Substitutions in a minibinder against RidA

The target is the bacterial enamine deaminase RidA: MNISSGGDFERIFGYSRAVRVGEHIHVSGTTAREPFRSGDAYEQASAVLSIIETALREAGSSLAAVVRTVTYVTDIKDADLVARAHREAFGDVLPAATMVEVSALLDPKMKVEIEAYAIEK

The starting minibinder is: MTDLERDLLRMAELEAEFEELEREIKEAEGDDERAAELRKALYAVFEEYSQVEVRYLRRTRAARARAQ

This is the structural model for those sequences.
């Protein structure tokens, strides 16, 4: 099952917002959209997590089923801001998690990108 | 009002709420309890916006397909 958010970029680059195969749900790397790219890393991460949550709900799941996240930041000094957003979303879920700094994301205003993996029985 | 116009209006309202909450969070610096309340409200704005935006984009895609 392929979940689309209706965005043109998904068609152009040939990817889905999320893919569900049986109990396994893979949510594509997600960044904040305008106008929310004007926010700091906390605000962008919170917006990102809301998009991930929407995709999981459409796949028949929720944030509670997330078992892994991978977080990409353009500035590691933003780690505490992103961790706050992550804790607010997953403090009762406690998924396996990775955070790394990368040299760039697709738009210079993007401070954070998150991908998620869920198992929904 | 059409469903598309309703979605666009709601997204614009939520964008204005985001901007106001952003200002309020900055003004609440040092008041941890108030800032936490505002951050919960901010996530609720993002949550609704994400759902409305997906609905809007799907409707525009369907409308374009019918016109072609």
């Amino acid at each position: 099952m392929n979940i689309s958010s209706g965005g043109d970029f998904e068609r152009i680059f040939g990817y889905s917002r999320a893919v569900r195969v049986g109990e396994h749900i893979h949510v594509s790397g997600t960044t904040a959209r305008e106008p929310f790219r004007s926010g700091d890393a906390y605000e962008q991460a919170s917006a990102v997590l809301s998009i991930i949550e929407t995709a999981l709900r459409e796949a028949g799941s929720s944030l509670a089923a997330v078992v892994r996240t991978v977080t990409y930041v353009t500035d590691i000094k933003d780690a505490d801001l992103v961790a706050r957003a992550h804790r607010e979303a997953f403090g009762d879920v406690l998924p396996a998690a990775t955070m790394v700094e990368v040299s760039a994301l697709l738009d210079p205003k993007m401070k954070v990108e998150i991908e998620a993996y869920a198992i929904e029985k | 009002m059409t469903d598309l116009e309703r979605d666009l209006l709601r997204m614009a309202e939520l964008e204005a709420e985001f901007e106001e909450l952003e200002r309020e969070i900055k003004e609440a610096e040092g008041d941890d309890e108030r800032a936490a309340e505002l951050r919960k409200a901010l996530y609720a704005v993002f949550e609704e916006y994400s759902q409305v935006e997906v609905r809007y984009l799907r409707r525009t895609r369907a409308a374009r397909a019918r016109a072609q």

All structures and changes in binding described here are predictions, not measurements.

The first mutant is R58S. On the binder's second helix, R58 forms a salt bridge with target E58 and a hydrogen bond to the backbone of target S4. In the model, R58S leaves the binder about as sticky as before. Serine makes no lasting contact, so those interactions seem dispensable here. The starting design remains the parent sequence.

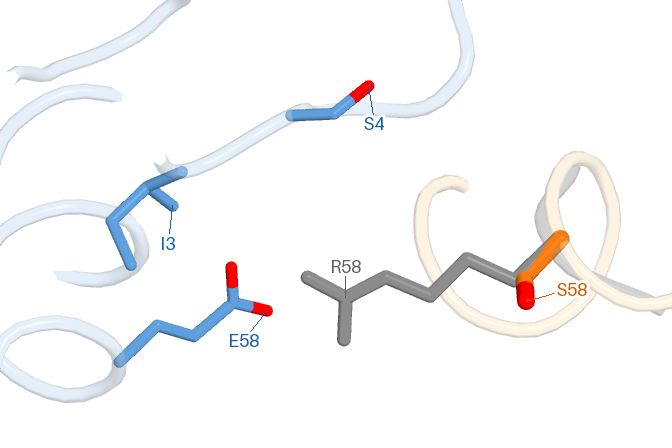
R58S near target I3, S4 and E58, with the old side chain gray, the new one orange and target residues blue. The close-ups each come from a single predicted structure, whose polar contacts are dashed; a bond that most other predictions lack is treated as absent in the text.

E22R changes a first-helix glutamate that lies against target E43, acid beside acid. This mutant's affinity is estimated to be far higher than the parent's. Arginine forms a salt bridge with E43, and binder Y49 gains contact with target P35. Turning repulsion into attraction probably explains the gain, and E22R joins the parent sequence.

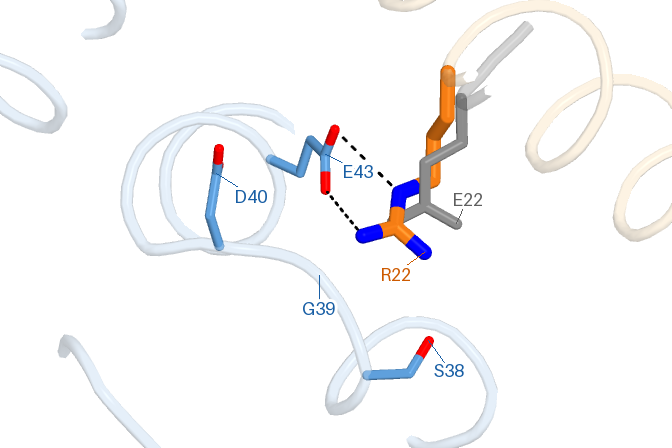
E22R near target D40 and E43.

R58V again removes the arginine that reaches target S4 and E58. It appears to impair predicted binding and is dropped. Valine holds no steady contact, but neither did serine, so the contacts don't explain the difference. A β-branched residue may suit this helix less well, though the parent has also changed.

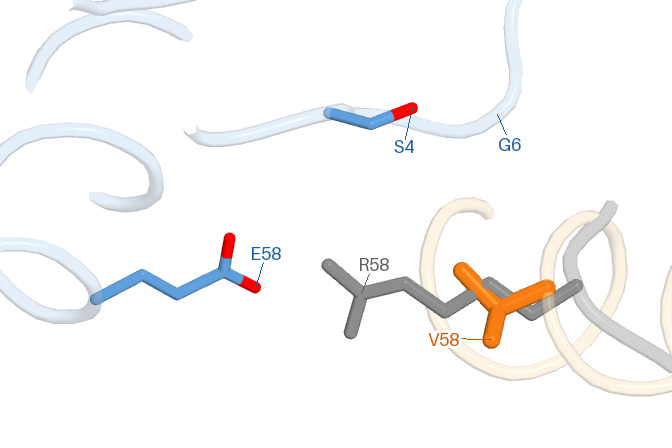
R58V near target S4, G6 and E58.

R39E+L57F+R58K alters both ends of the second helix, where R39 rests on target Y42 and R84, L57 on target G6, and R58 bonds to target S4 and E58. Together they render the modelled binder much less sticky, and none is kept. The mutant cannot be placed reliably on the target, and no single substitution can be blamed.

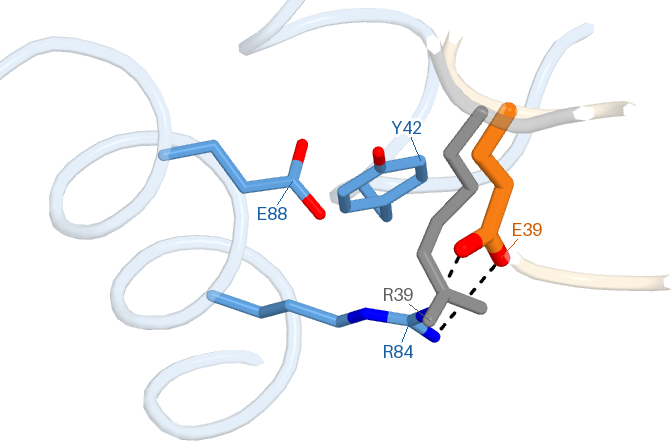
R39E near target Y42, R84 and E88.

Y49M replaces a tyrosine lying against target P35 and F36. The estimated affinity is far below the parent's, so tyrosine stays. No dependable binding geometry emerges. A flat ring probably fits against proline and phenylalanine in a way that flexible methionine cannot, hydrophobic though it is.

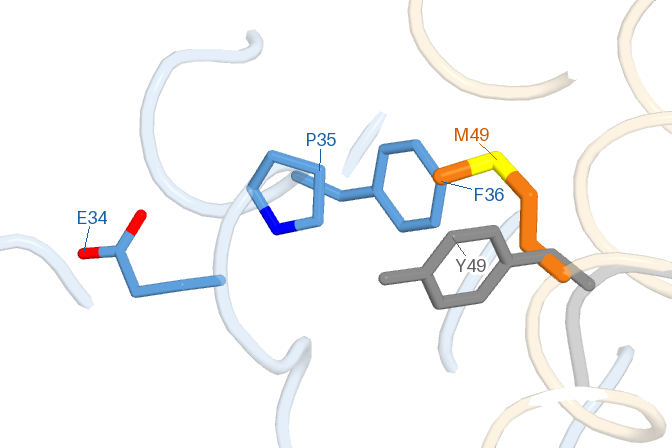
Y49M laid onto the parent's pose, near target E34, P35 and F36.

L57H changes the leucine covering target G6. It appears to have little effect on predicted binding and is not adopted. Histidine covers the same glycine, while binder Y49 trades contact with target P35 for target R33. Glycine offers only backbone, which either side chain can apparently lie across.

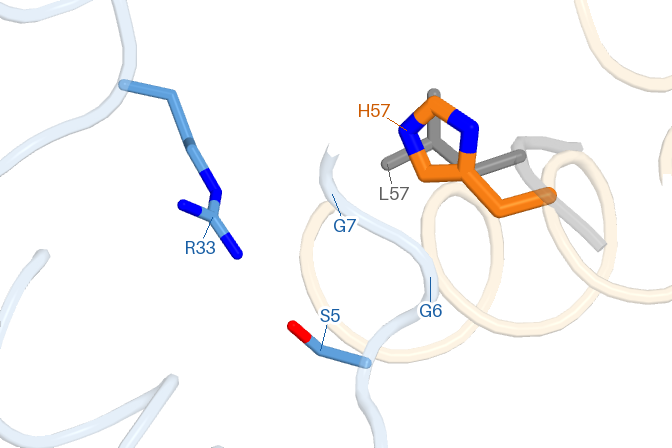
L57H near target G6 and R33.

F46R+Y49Q+S50M changes the middle of the second helix. Binder F46 sits among target F36, E43, S46 and A47, Y49 meets target P35 and F36, and binder S50 touches target I51 and hydrogen-bonds to target T54. The combination is predicted to make the binder far less sticky and is discarded. There is no trustworthy pose to inspect. Losing both rings beside target F36 is a plausible cause, though the effects cannot be separated.

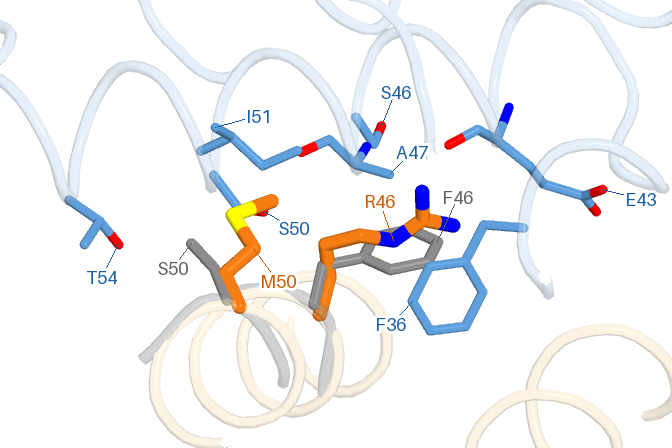
F46R and S50M laid onto the parent's pose, near target F36, A47, I51 and T54.

R61T removes an arginine that hydrogen-bonds to the backbone of target G6. Affinity is estimated to be close to that of the parent sequence, which stands. Threonine only grazes G6, suggesting that this peripheral hydrogen bond is worth little.

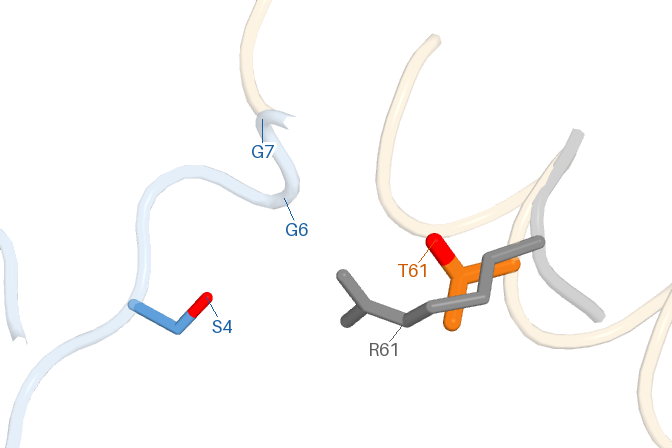
R61T near target S4, G6 and G7.

Next comes Y43Q+F46Y+E53A. Binder Y43 lies along target S46, L49 and S50, hydrogen-bonding to the L49 backbone and target E53. F46 occupies the patch around target F36 and A47, and the binder's own E53 pairs with target R33. The set appears to impair modelled binding severely and is not retained. With no credible pose, the cause is unresolved: it could be lost tyrosine packing, a hydroxyl forced into a nonpolar spot, or the missing salt bridge.

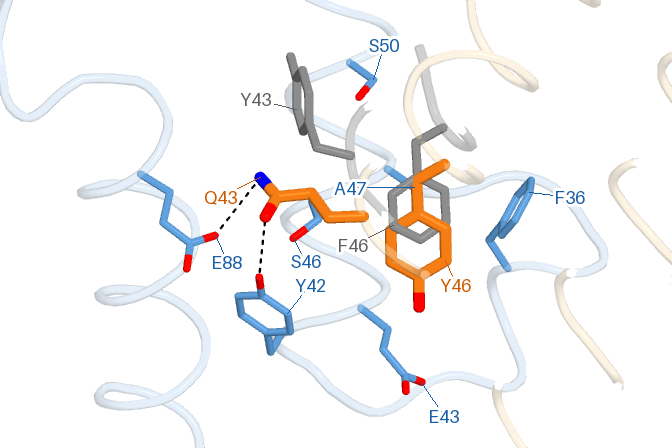
F46Y and Y43Q near target F36, S46, A47 and S50.

R61Q returns to the arginine bonded to the backbone of target G6. It renders the modelled binder neither more nor less sticky, and the parent is unchanged. Glutamine rests on G6 without the hydrogen bond, again implying a tolerant position.

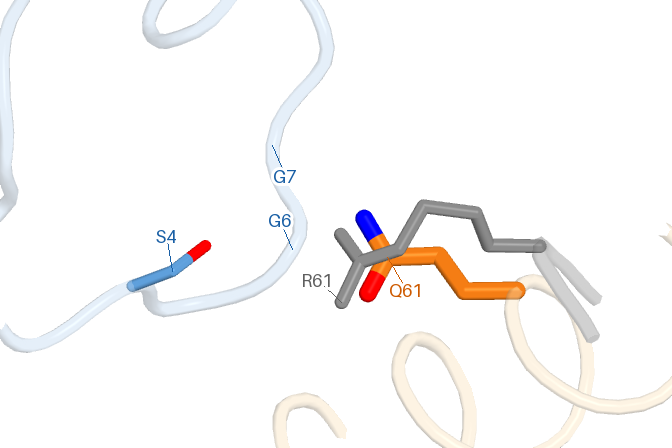
R61Q near target S4, G6 and G7.

Y43H changes only the tyrosine that spans target S46, L49, S50 and E53. The estimated affinity is lower than the parent's, so Y43 stays. Histidine turns to hydrogen-bond with target Y42 and E88, and binder F46 loses its backbone hydrogen bond to target S50. The new bonds apparently cannot make up for the larger ring's fit along the target helix.

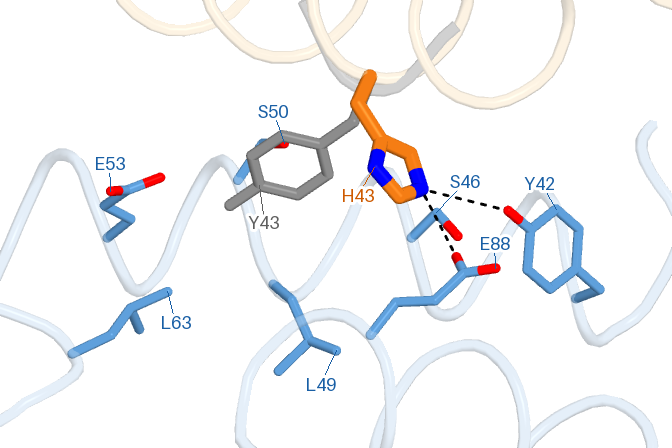
Y43H near target Y42, L49, E53 and E88.

E47L replaces a glutamate that forms a salt bridge with target R57 but also sits near the acidic target E53. It appears to improve predicted binding and enters the parent sequence. Leucine settles against target S50 and E53, and binder Q51 now reaches target T54. Relief of repulsion and added packing probably outweigh the lost salt bridge, since even polar residues offer carbon atoms for a leucine to lean on.

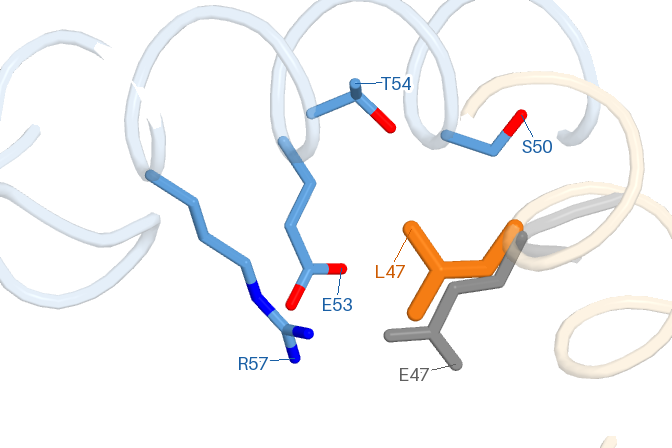
E47L near target S50, E53, T54 and R57.

R61N replaces an arginine that, in this parent, touches target G6 and the like-charged target R11. The computed stickiness hardly changes, and arginine is retained. Asparagine hydrogen-bonds to the G6 backbone and removes the charge conflict, which may be too exposed to solvent to matter.

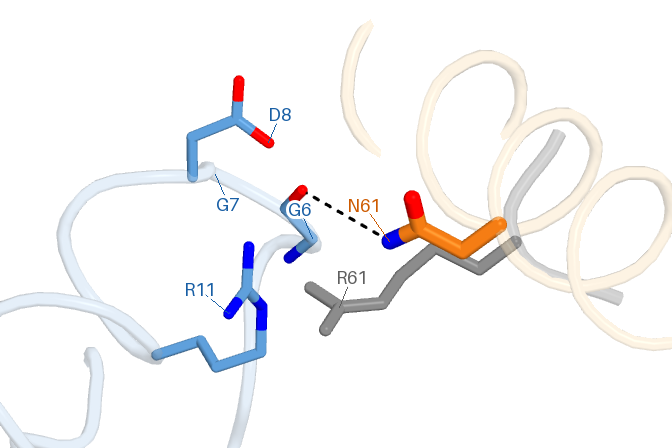
R61N near target G6 and R11.

Q51A trims the glutamine that now rests on target T54. This mutant's affinity is estimated to be near the parent's, and it is not carried forward. Alanine scarcely reaches T54, so the glutamine's contact seems incidental to the benefit of E47L.

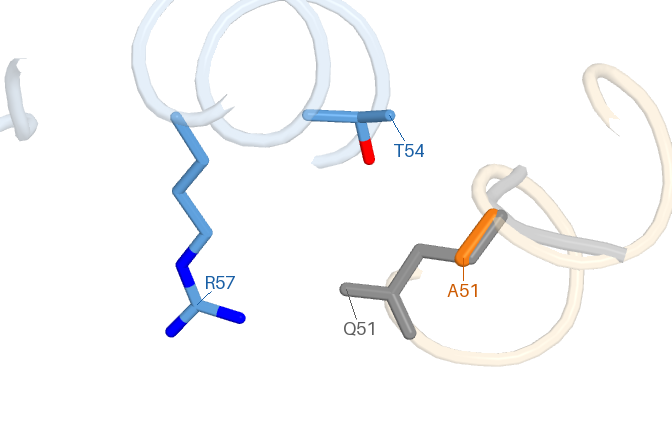
Q51A near target T54 and R57.

In F46L+R58H+T60R, the original F46 contacts target F36, E43, S46 and A47, R58 bonds to target S4 and E58, and T60 has no stable partner. The combination appears to improve computed binding and becomes the parent sequence. Leucine gives up E43 but keeps the other packing and the backbone hydrogen bond to target S50. Histidine lies against S4 and keeps that hydrogen bond without the salt bridge, while R60 merely brushes target D8. Elsewhere, binder F18 picks up target E43, R39 gains packing against target E88, and Y43 leaves target S46. Better overall seating is plausible, but no one substitution can be credited.

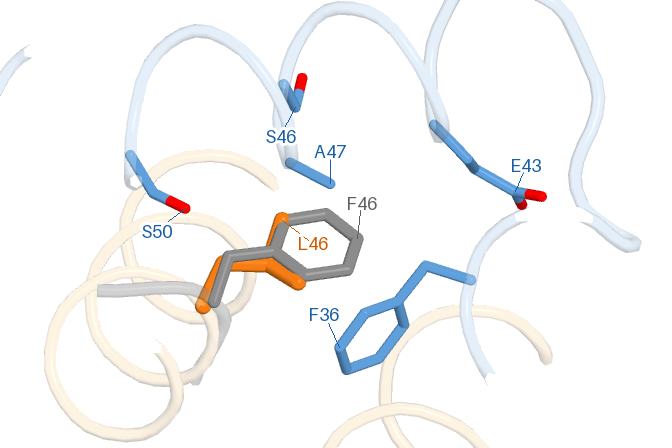
F46L near target F36, E43, S46 and A47.

S50A takes the hydroxyl from the binder serine that touches target I51 and hydrogen-bonds to target T54. The binder is predicted to be about equally sticky, and serine stays. Alanine fits against target S50 and I51, while binder R39 loses its salt bridge to target E88. Packing by a small side chain may offset the lost polar interactions.

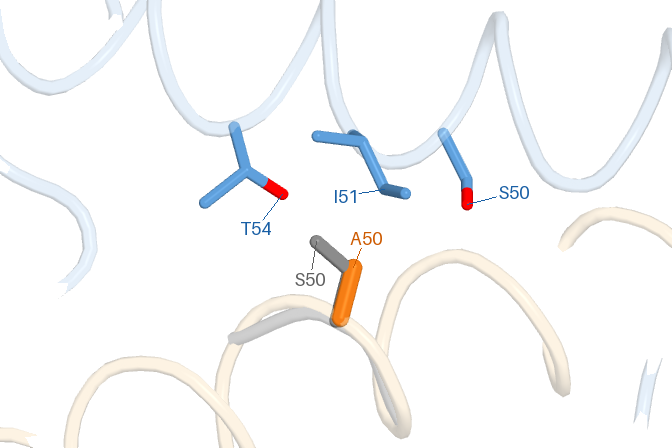
S50A near target S50, I51 and T54.

L46R+L47E+V54R replaces L46, against target F36, S46 and A47; L47, against target S50 and E53; and V54, against target S5. The estimated affinity is far lower than the parent's, and the mutant is set aside. It finds no convincing position on the target. Burying charges probably costs too much, and E47 would again face target E53, but the individual shares are unknown.

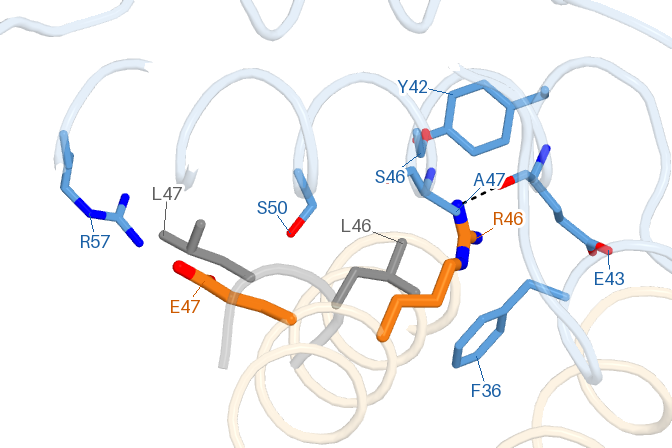
L46R and L47E near target F36, A47, S50 and R57.

The best design overall carries E22R+F46L+E47L+R58H+T60R and is predicted to bind far better than the start, with a confidently modelled interface: MTDLERDLLRMAELEAEFEELRREIKEAEGDDERAAELRKALYAVLLEYSQVEVRYLHRRRAARARAQ

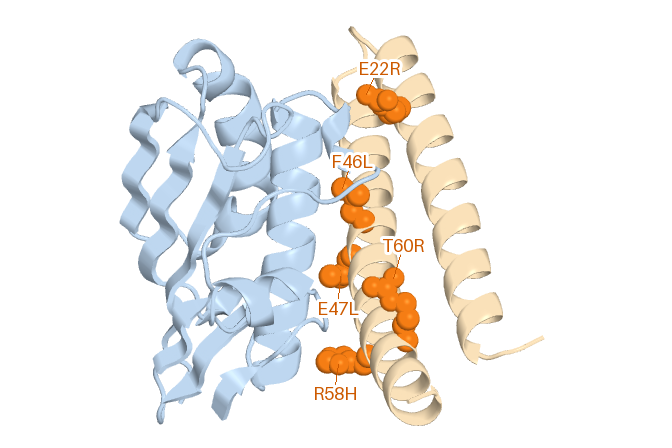
The final complex, with the target pale blue, the binder pale orange and side chains that differ from the start as orange spheres.

The predictions favor a binder whose second helix lays mostly uncharged side chains across this site: tyrosine at 43 along target L49 to E53, leucine or phenylalanine at 46 by target F36 and A47, leucine at 47 over target S50 and E53, and tyrosine at 49 against target F36. Either serine or alanine serves at binder position 50. On the first helix, they strongly favor arginine at 22, opposite target E43.

Binder positions 51, 57 and 61 tolerate the single substitutions tried, and 58 needs no salt bridge, although valine is disfavored there. The predictions argue against acids facing target E43 or E53, against replacing either interface tyrosine and, on the evidence of combined substitutions only, against arginine at binder position 46.